# Shaping a nanobody against the Vibrio Rnk N-terminus

The starting design is a nanobody that rests its three binding loops (CDR1 to CDR3) and part of its framework against a largely helical face of the target, the N-terminus of Vibrio Rnk.

Target sequence: MPKSITITTVDYQHISSLLDNMPTLTEDMTQLEDEINRAEIVSPHEIKNNIVTMNSTVSFKFTDEDDVIEKILVYPHQVNSNQHISILAPIGMALLGLKIGQSIDWALPNGKRKTIQIIDVIYQPETSIP

Starting binder: QVQLQESGGGLVQAGGSLRLSCAASGSTGNIDAYGWYRQAPGKQREFVAISTRKRTGYAGSVKGRFTISRDNAKNTVYLQMNSLEPEDTAVYYCNVIQNGAEYWGQGTQVTVSA

Computed backbone of the complex, before any changes:
């Protein structure tokens, strides 16, 4: 099933610009492109605080594992530590626009599949918008 | 600061068409996207359409009836609204995304009569 996500107008614009500047798209980037083309688009003031947006701090887990992972979803130029996941990394692409409690299948490089579940959106930048 | 001026609103019968325009002036460098929103009486402002440099996106309620387009030479965005319904009655607002921030116009009234 294709992922159906909600994204802000600002994130839609930035991700679109990022993809449009790529000379070629990988298969994963093409999937991200398809996701944003079908996404529900809302203003930053309208997005629910339980949705993963760009620059959100997200906790998630692989459902066959006990460990909860915490990362900040960022654009590629913002990556400066192992706490960051780039939107262009496969796991970053999978996280965008999911809500707390939502699960999605994720294909590992070795061909095995895992399920990612969003545990919490610890920080969402849009929450601080007046 | 960029300044936005909407025009083209008015009264139209159901099934009719209108074309809205929004002209950007002032500090118009690096406009990354144009958008249209609307606010009906007693309701919150809702997204209608967005045009980035290469892509367009629409709210589900207007997909197939409304078309956003832009003329970069004139710094102008348009909203072609076809098959209008009374539920489309609202004040329509233009916005731009410029350097990561949103800027808004003053709005133009669209009224669709039965």
């Amino acid at each position: 099933m294709p992922k159906s996500i909600t994204i802000t107008t600002v994130d839609y614009q930035h991700i679109s610009s990022l993809l449009d500047n790529m000379p070629t798209l990988t298969e994963d980037m093409t999937q991200l492109e398809d996701e944003i083309n079908r996404a529900e688009i809302v203003s930053p003031h309208e997005i629910k605080n339980n949705i993963v947006t760009m620059n959100s701090t997200v906790s998630f887990k692989f459902t066959d594992e006990d460990d909860v992972i915490e990362k900040i979803l960022v654009y590629p130029h913002q990556v400066n530590s192992n706490q960051h996941i780039s939107i262009l990394a496969p796991i970053g692409m999978a996280l965008l626009g999911l809500k707390i409690g939502q699960s999605i299948d994720w294909a590992l490089p070795n061909g095995k599949r895992k399920t990612i579940q969003i545990i919490d959106v610890i920080y969402q930048p849009e929450t601080s918008i007046p | 600061q960029v300044q936005l001026q909407e025009s083209g609103g008015g009264l139209v019968q159901a099934g009719g068409s209108l074309r809205l325009s929004c002209a950007a002036s002032g500090s118009t460098g690096n406009i990354d996207a144009y958008g249209w929103y609307r606010q009906a009486p007693g309701k919150q402002r809702e997204f209608v359409a967005i045009s980035t440099r290469k892509r367009t996106g629409y709210a589900g309620s207007v997909k197939g009836r409304f078309t956003i387009s832009r003329d970069n030479a004139k710094n102008t965005v348009y909203l072609q609204m076809n098959s209008l319904e009374p539920e489309d009655t609202a004040v329509y607002y233009c916005n731009v995304i410029q350097n990561g921030a949103e800027y808004w116009g003053q709005g133009t009234q669209v009224t669709v009569s039965a």

Numbering runs sequentially along each chain, with no antibody scheme. CDR2 covers target Tyr12 and Ser16 and reaches the target's acidic Asp20 and Glu33. CDR1 meets target Gln13, while CDR3 and the framework gather around target Thr9.

All structures and outcomes here are computed predictions, untested by experiment. Each trial modifies the best design so far, called the reference.

## Trial 1

Would changing binder Asp32 to Met, Ala33 to Val and Lys54 to Arg alter binding? Yes, it is predicted to be far weaker. In the reference, the two CDR1 residues touch target Gln13, and Lys54 in CDR2 touches target Asp20. The variant cannot be placed reliably, and no single substitution can be blamed.

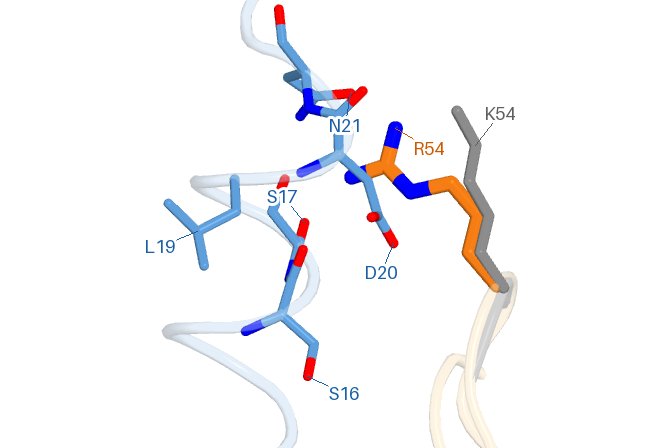
Lys54 to Arg, overlaid on the earlier pose near target Asp20, with the old side chain gray, the new orange and target residues blue. Here and below, any dashes link polar atoms that lie close in one sampled model; the text follows the consensus of the predictions, so the two can differ.

## Trial 2

Do Asp32 to Thr, Arg55 to Asn and Ile97 to Lys together strengthen, weaken or preserve binding? They greatly weaken it, by this estimate. Binder Arg55 forms salt bridges with target Asp20 and Glu33, and Ile97 lies against target Thr9 and Val10. Removing those bridges or charging a nonpolar contact could hurt, but the new arrangement is uncertain.

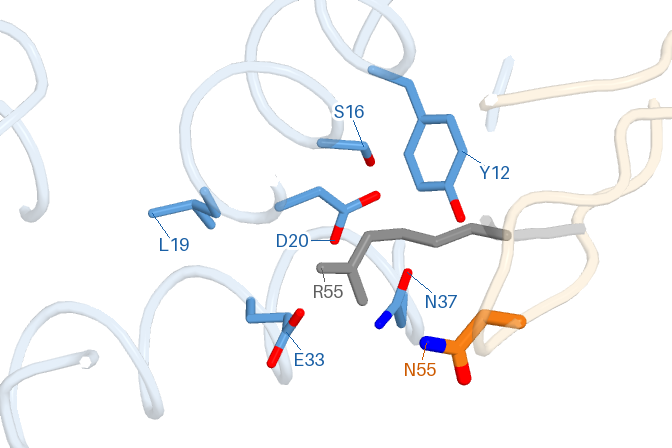
Arg55 to Asn near target Ser16, Asp20 and Glu33.

## Trial 3

Does Asp32 to Asn alone help, hurt or make no difference? It hurts predicted binding. The side chain beside target Gln13 keeps its size but loses its charge, and no dependable pose emerges. Charge may matter, although this contact does not explain why.

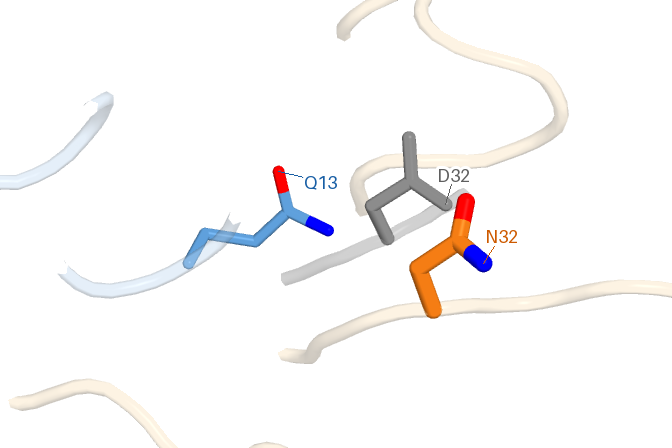
Asp32 to Asn beside target Gln13.

## Trial 4

Would Ile97 to Val change the binder's hold? Yes, modelled binding is stronger, and this becomes the reference. The shorter CDR3 side chain trades target Thr9 and Val10 for Gln13. Elsewhere, binder Asp32, Tyr37 and Ile50 lose their packing against target Gln13, Ser43 and Thr9 respectively, and binder Glu46 nears the like-charged target Glu46. These shifts do not readily explain the gain.

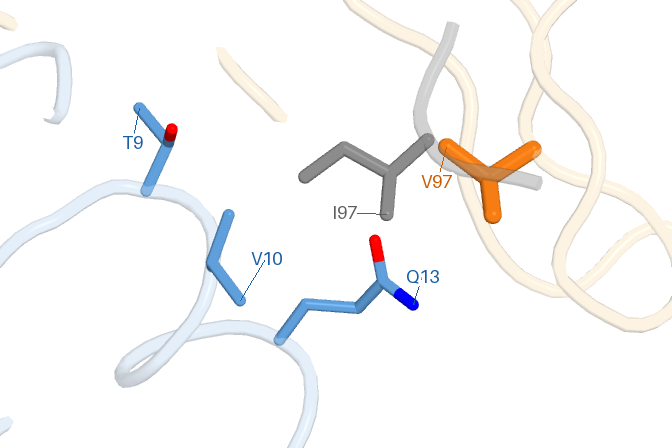
Ile97 to Val among target Thr9, Val10 and Gln13.

## Trial 5

What is the best estimate for Thr56 to Ser? Binding is expected to strengthen, so serine is kept. Either residue at this CDR2 position makes a backbone hydrogen bond with target Tyr12, leaving the benefit of losing a methyl group unexplained.

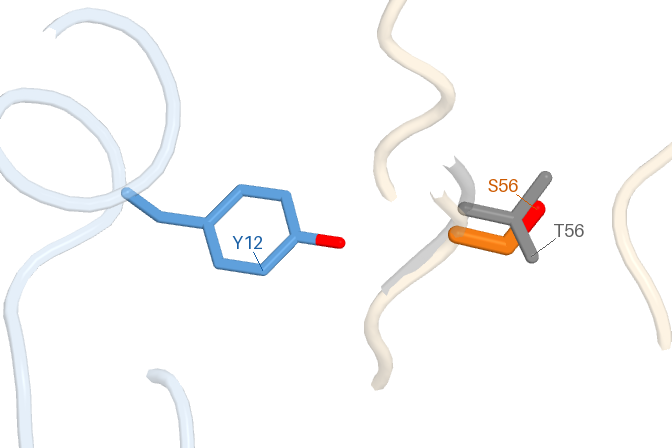
Thr56 to Ser beside target Tyr12.

## Trial 6

How do Ile50 to Val, Arg53 to Lys and Ala59 to Glu rate together? They badly hurt predicted binding. In the reference's CDR2, Ile50 leans on target Tyr12, Arg53 grazes target Asp20 and Asn21, and Ala59 brushes target Ile41. The variant has no convincing placement, and the three effects cannot be separated.

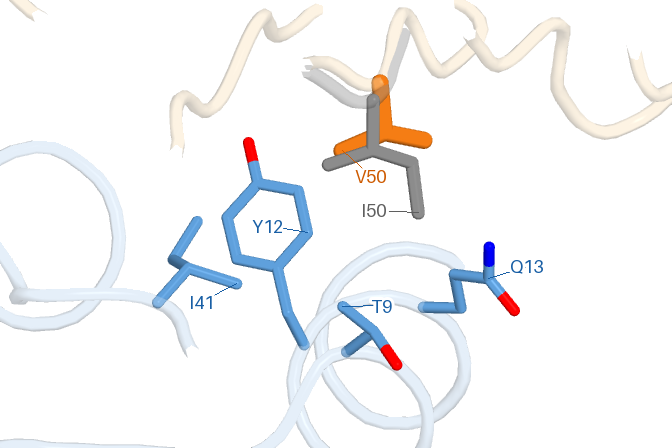
Ile50 to Val near target Thr9, Tyr12 and Ile41.

## Trial 7

Would Thr52 to Glu, Arg53 to Lys and Lys54 to Gln make a difference? Yes, computed binding is much weaker. Binder Thr52 sits against target Tyr12 and Ser16, where glutamate may be too large. CDR2 also becomes less positive near an acidic patch. Without a trustworthy pose, both explanations remain guesses.

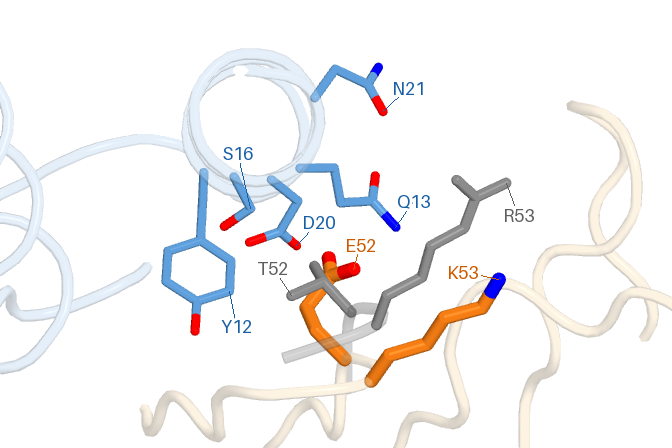
Thr52 to Glu and Arg53 to Lys near target Tyr12, Ser16 and Asp20.

## Trial 8

Does Ile50 to Ala strengthen, weaken or preserve binding? It sharply weakens it in the model, leaving the binder's position unresolved. Alanine probably cannot supply the nonpolar bulk that isoleucine sets against target Tyr12.

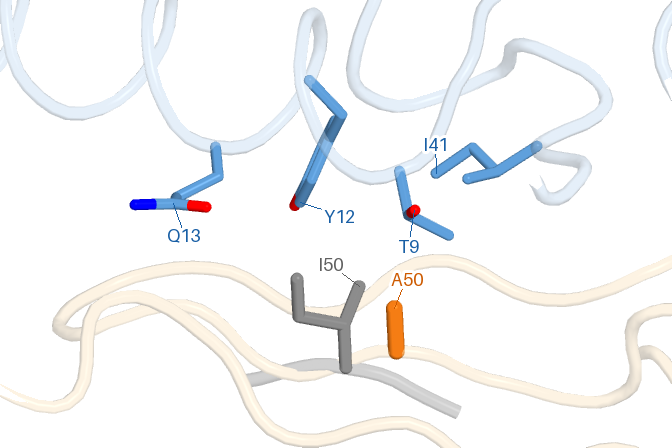
Ile50 to Ala near target Thr9, Tyr12 and Gln13.

## Trial 9

Is Gly100 to Asp helpful, harmful or neutral? It helps predicted binding and is carried forward. Glycine at this CDR3 position has no consistent partner, whereas aspartate just reaches target His14. A carboxylate can accept a hydrogen bond from histidine, which may favor even this marginal contact.

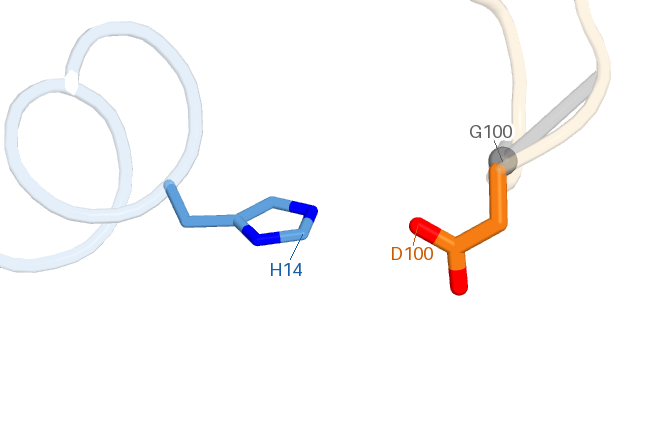
Gly100 to Asp beside target His14.

## Trial 10

Would Asp100 to Ile leave binding any different? Yes, it is predicted to be far weaker, with no clear docking position. Isoleucine's branched, nonpolar side chain presumably suits the spot beside target His14 less well than a small polar one.

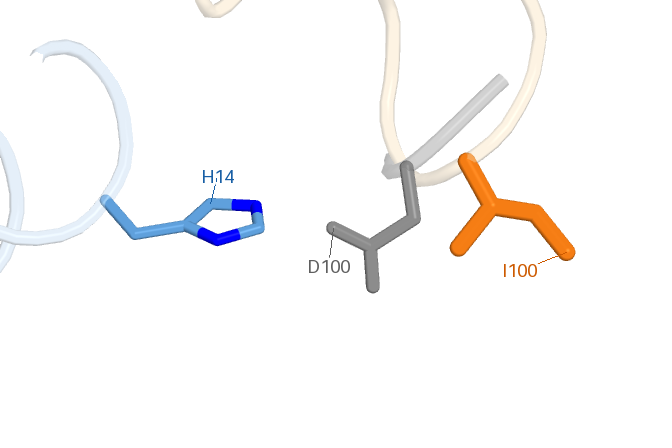
Asp100 to Ile beside target His14.

## Trial 11

What is the estimate for Lys54 to Arg, Arg55 to Asn and Ser56 to Asn together? Predicted binding strengthens, and all three enter the reference.

Where Lys54 meets only target Asp20, Arg54 lies along target Leu19, Asp20, Leu25 and Glu33, taking over Arg55's salt bridge to Glu33. Asn55 gives up the bridge to Asp20 too, but hydrogen bonds to target Ser16 and Glu33 and nestles against target Tyr12 and Asn37. Asn56 keeps the backbone bond to Tyr12, while binder Thr52 and Gly57 gain hydrogen bonds to target Ser16 and Tyr12 respectively.

Arg54 and Asn55 each appear in earlier losing combinations, so their value may depend on their neighbors. Credit belongs to the set.

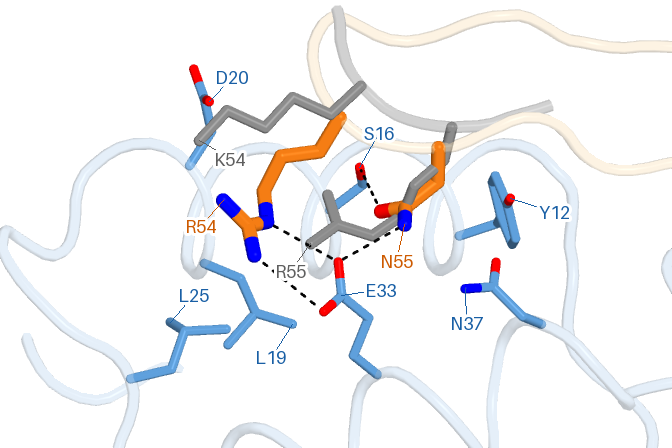
Lys54 to Arg and Arg55 to Asn among target Tyr12, Ser16, Leu19 and Glu33.

## Trial 12

Do Thr52 to Ser, Arg54 to Phe and Asp100 to Gln help, hurt or neither? They severely hurt modelled binding, and no reliable pose results. Phenylalanine cannot form the salt bridge with target Glu33, serine offers target Tyr12 less surface, and glutamine may disturb the hydrogen bond Asp100 now makes with target His14. Any of these could contribute.

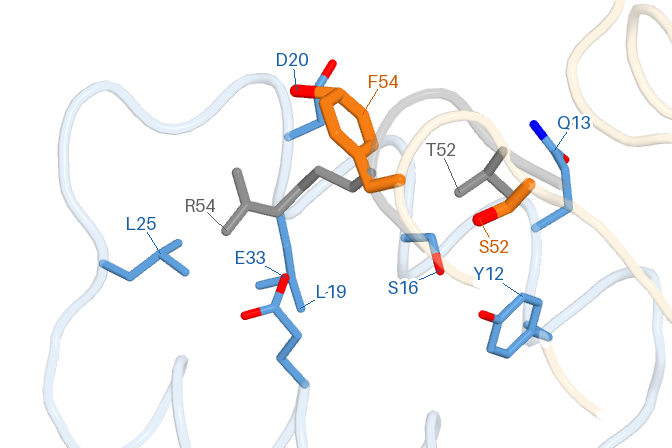
Thr52 to Ser and Arg54 to Phe near target Tyr12, Ser16 and Glu33.

## Trial 13

Would Asp32 to Ile alter binding? Yes, it is expected to be weaker. Both side chains only skim target Gln13. Binder Val97 regains contact with that glutamine, but Asp100 loses its hydrogen bond to target His14, so the cost may be indirect.

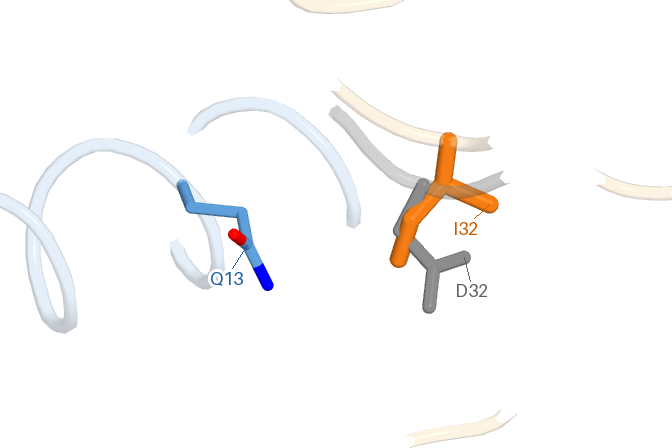
Asp32 to Ile beside target Gln13.

## Trial 14

Does Arg54 to Pro strengthen, weaken or preserve binding? It weakens it greatly, by this estimate. Proline still touches target Asp20 but loses Leu19, Leu25 and the Glu33 salt bridge. A new bridge from binder Arg53 to target Asp20 and a hydrogen bond from Asn55 to target Asn37 apparently cannot replace arginine's reach.

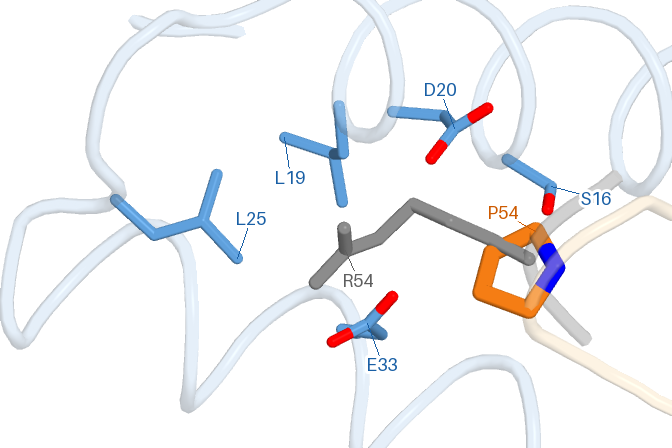
Arg54 to Pro near target Leu19, Asp20, Leu25 and Glu33.

## Trial 15

How does Asn56 to Phe rate? It hurts predicted binding. The backbone bond to target Tyr12 survives, but binder Thr52 and Asn55 lose their packing on that tyrosine, and Arg54 leaves target Leu19. The bulky ring may shift CDR2, outweighing new contacts with target Gln13 and Asp20.

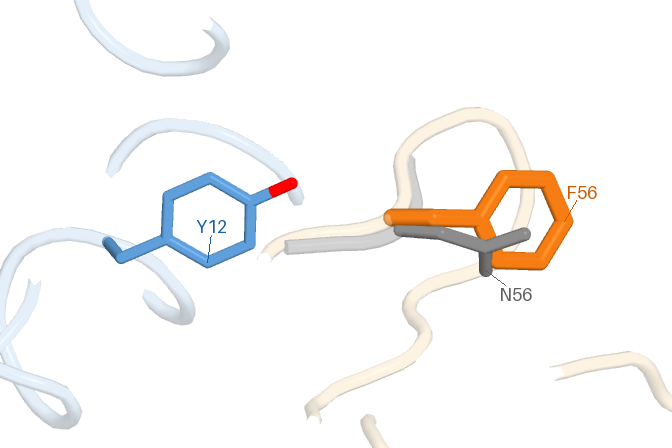
Asn56 to Phe beside target Tyr12.

## What this target wants

The best design comes from trial 11 and is predicted to bind far better than the start, with a confidently modelled interface. It carries Lys54 to Arg, Arg55 to Asn, Thr56 to Asn, Ile97 to Val and Gly100 to Asp.

Final binder: QVQLQESGGGLVQAGGSLRLSCAASGSTGNIDAYGWYRQAPGKQREFVAISTRRNNGYAGSVKGRFTISRDNAKNTVYLQMNSLEPEDTAVYYCNVVQNDAEYWGQGTQVTVSA

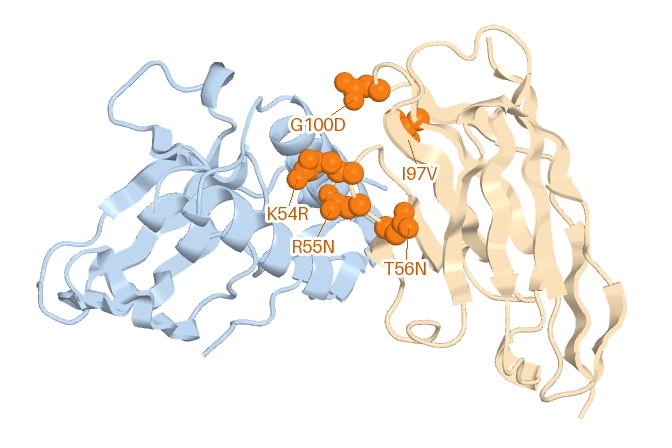
The final complex, with the target pale blue, the binder pale orange and side chains that differ from the start as orange spheres.

The predictions favor an interface carried by CDR2, supported by framework Phe47 against target Thr9 and Ile41. Around target Tyr12 and Ser16, they favor nonpolar bulk at binder position 50, compact hydrogen bonding side chains at 52 and 55, and a modest polar residue at 56, with backbone bonds from 56 and 57. Alongside Asn55, position 54 suits a long, positive side chain that spans the target's leucines and reaches Glu33. In CDR3, they prefer valine at 97 and aspartate at 100, facing target His14.

They argue against cutting binder Ile50 down to alanine, placing proline at 54, phenylalanine at 56 or isoleucine at 100, and replacing Asp32, however slight its contact looks.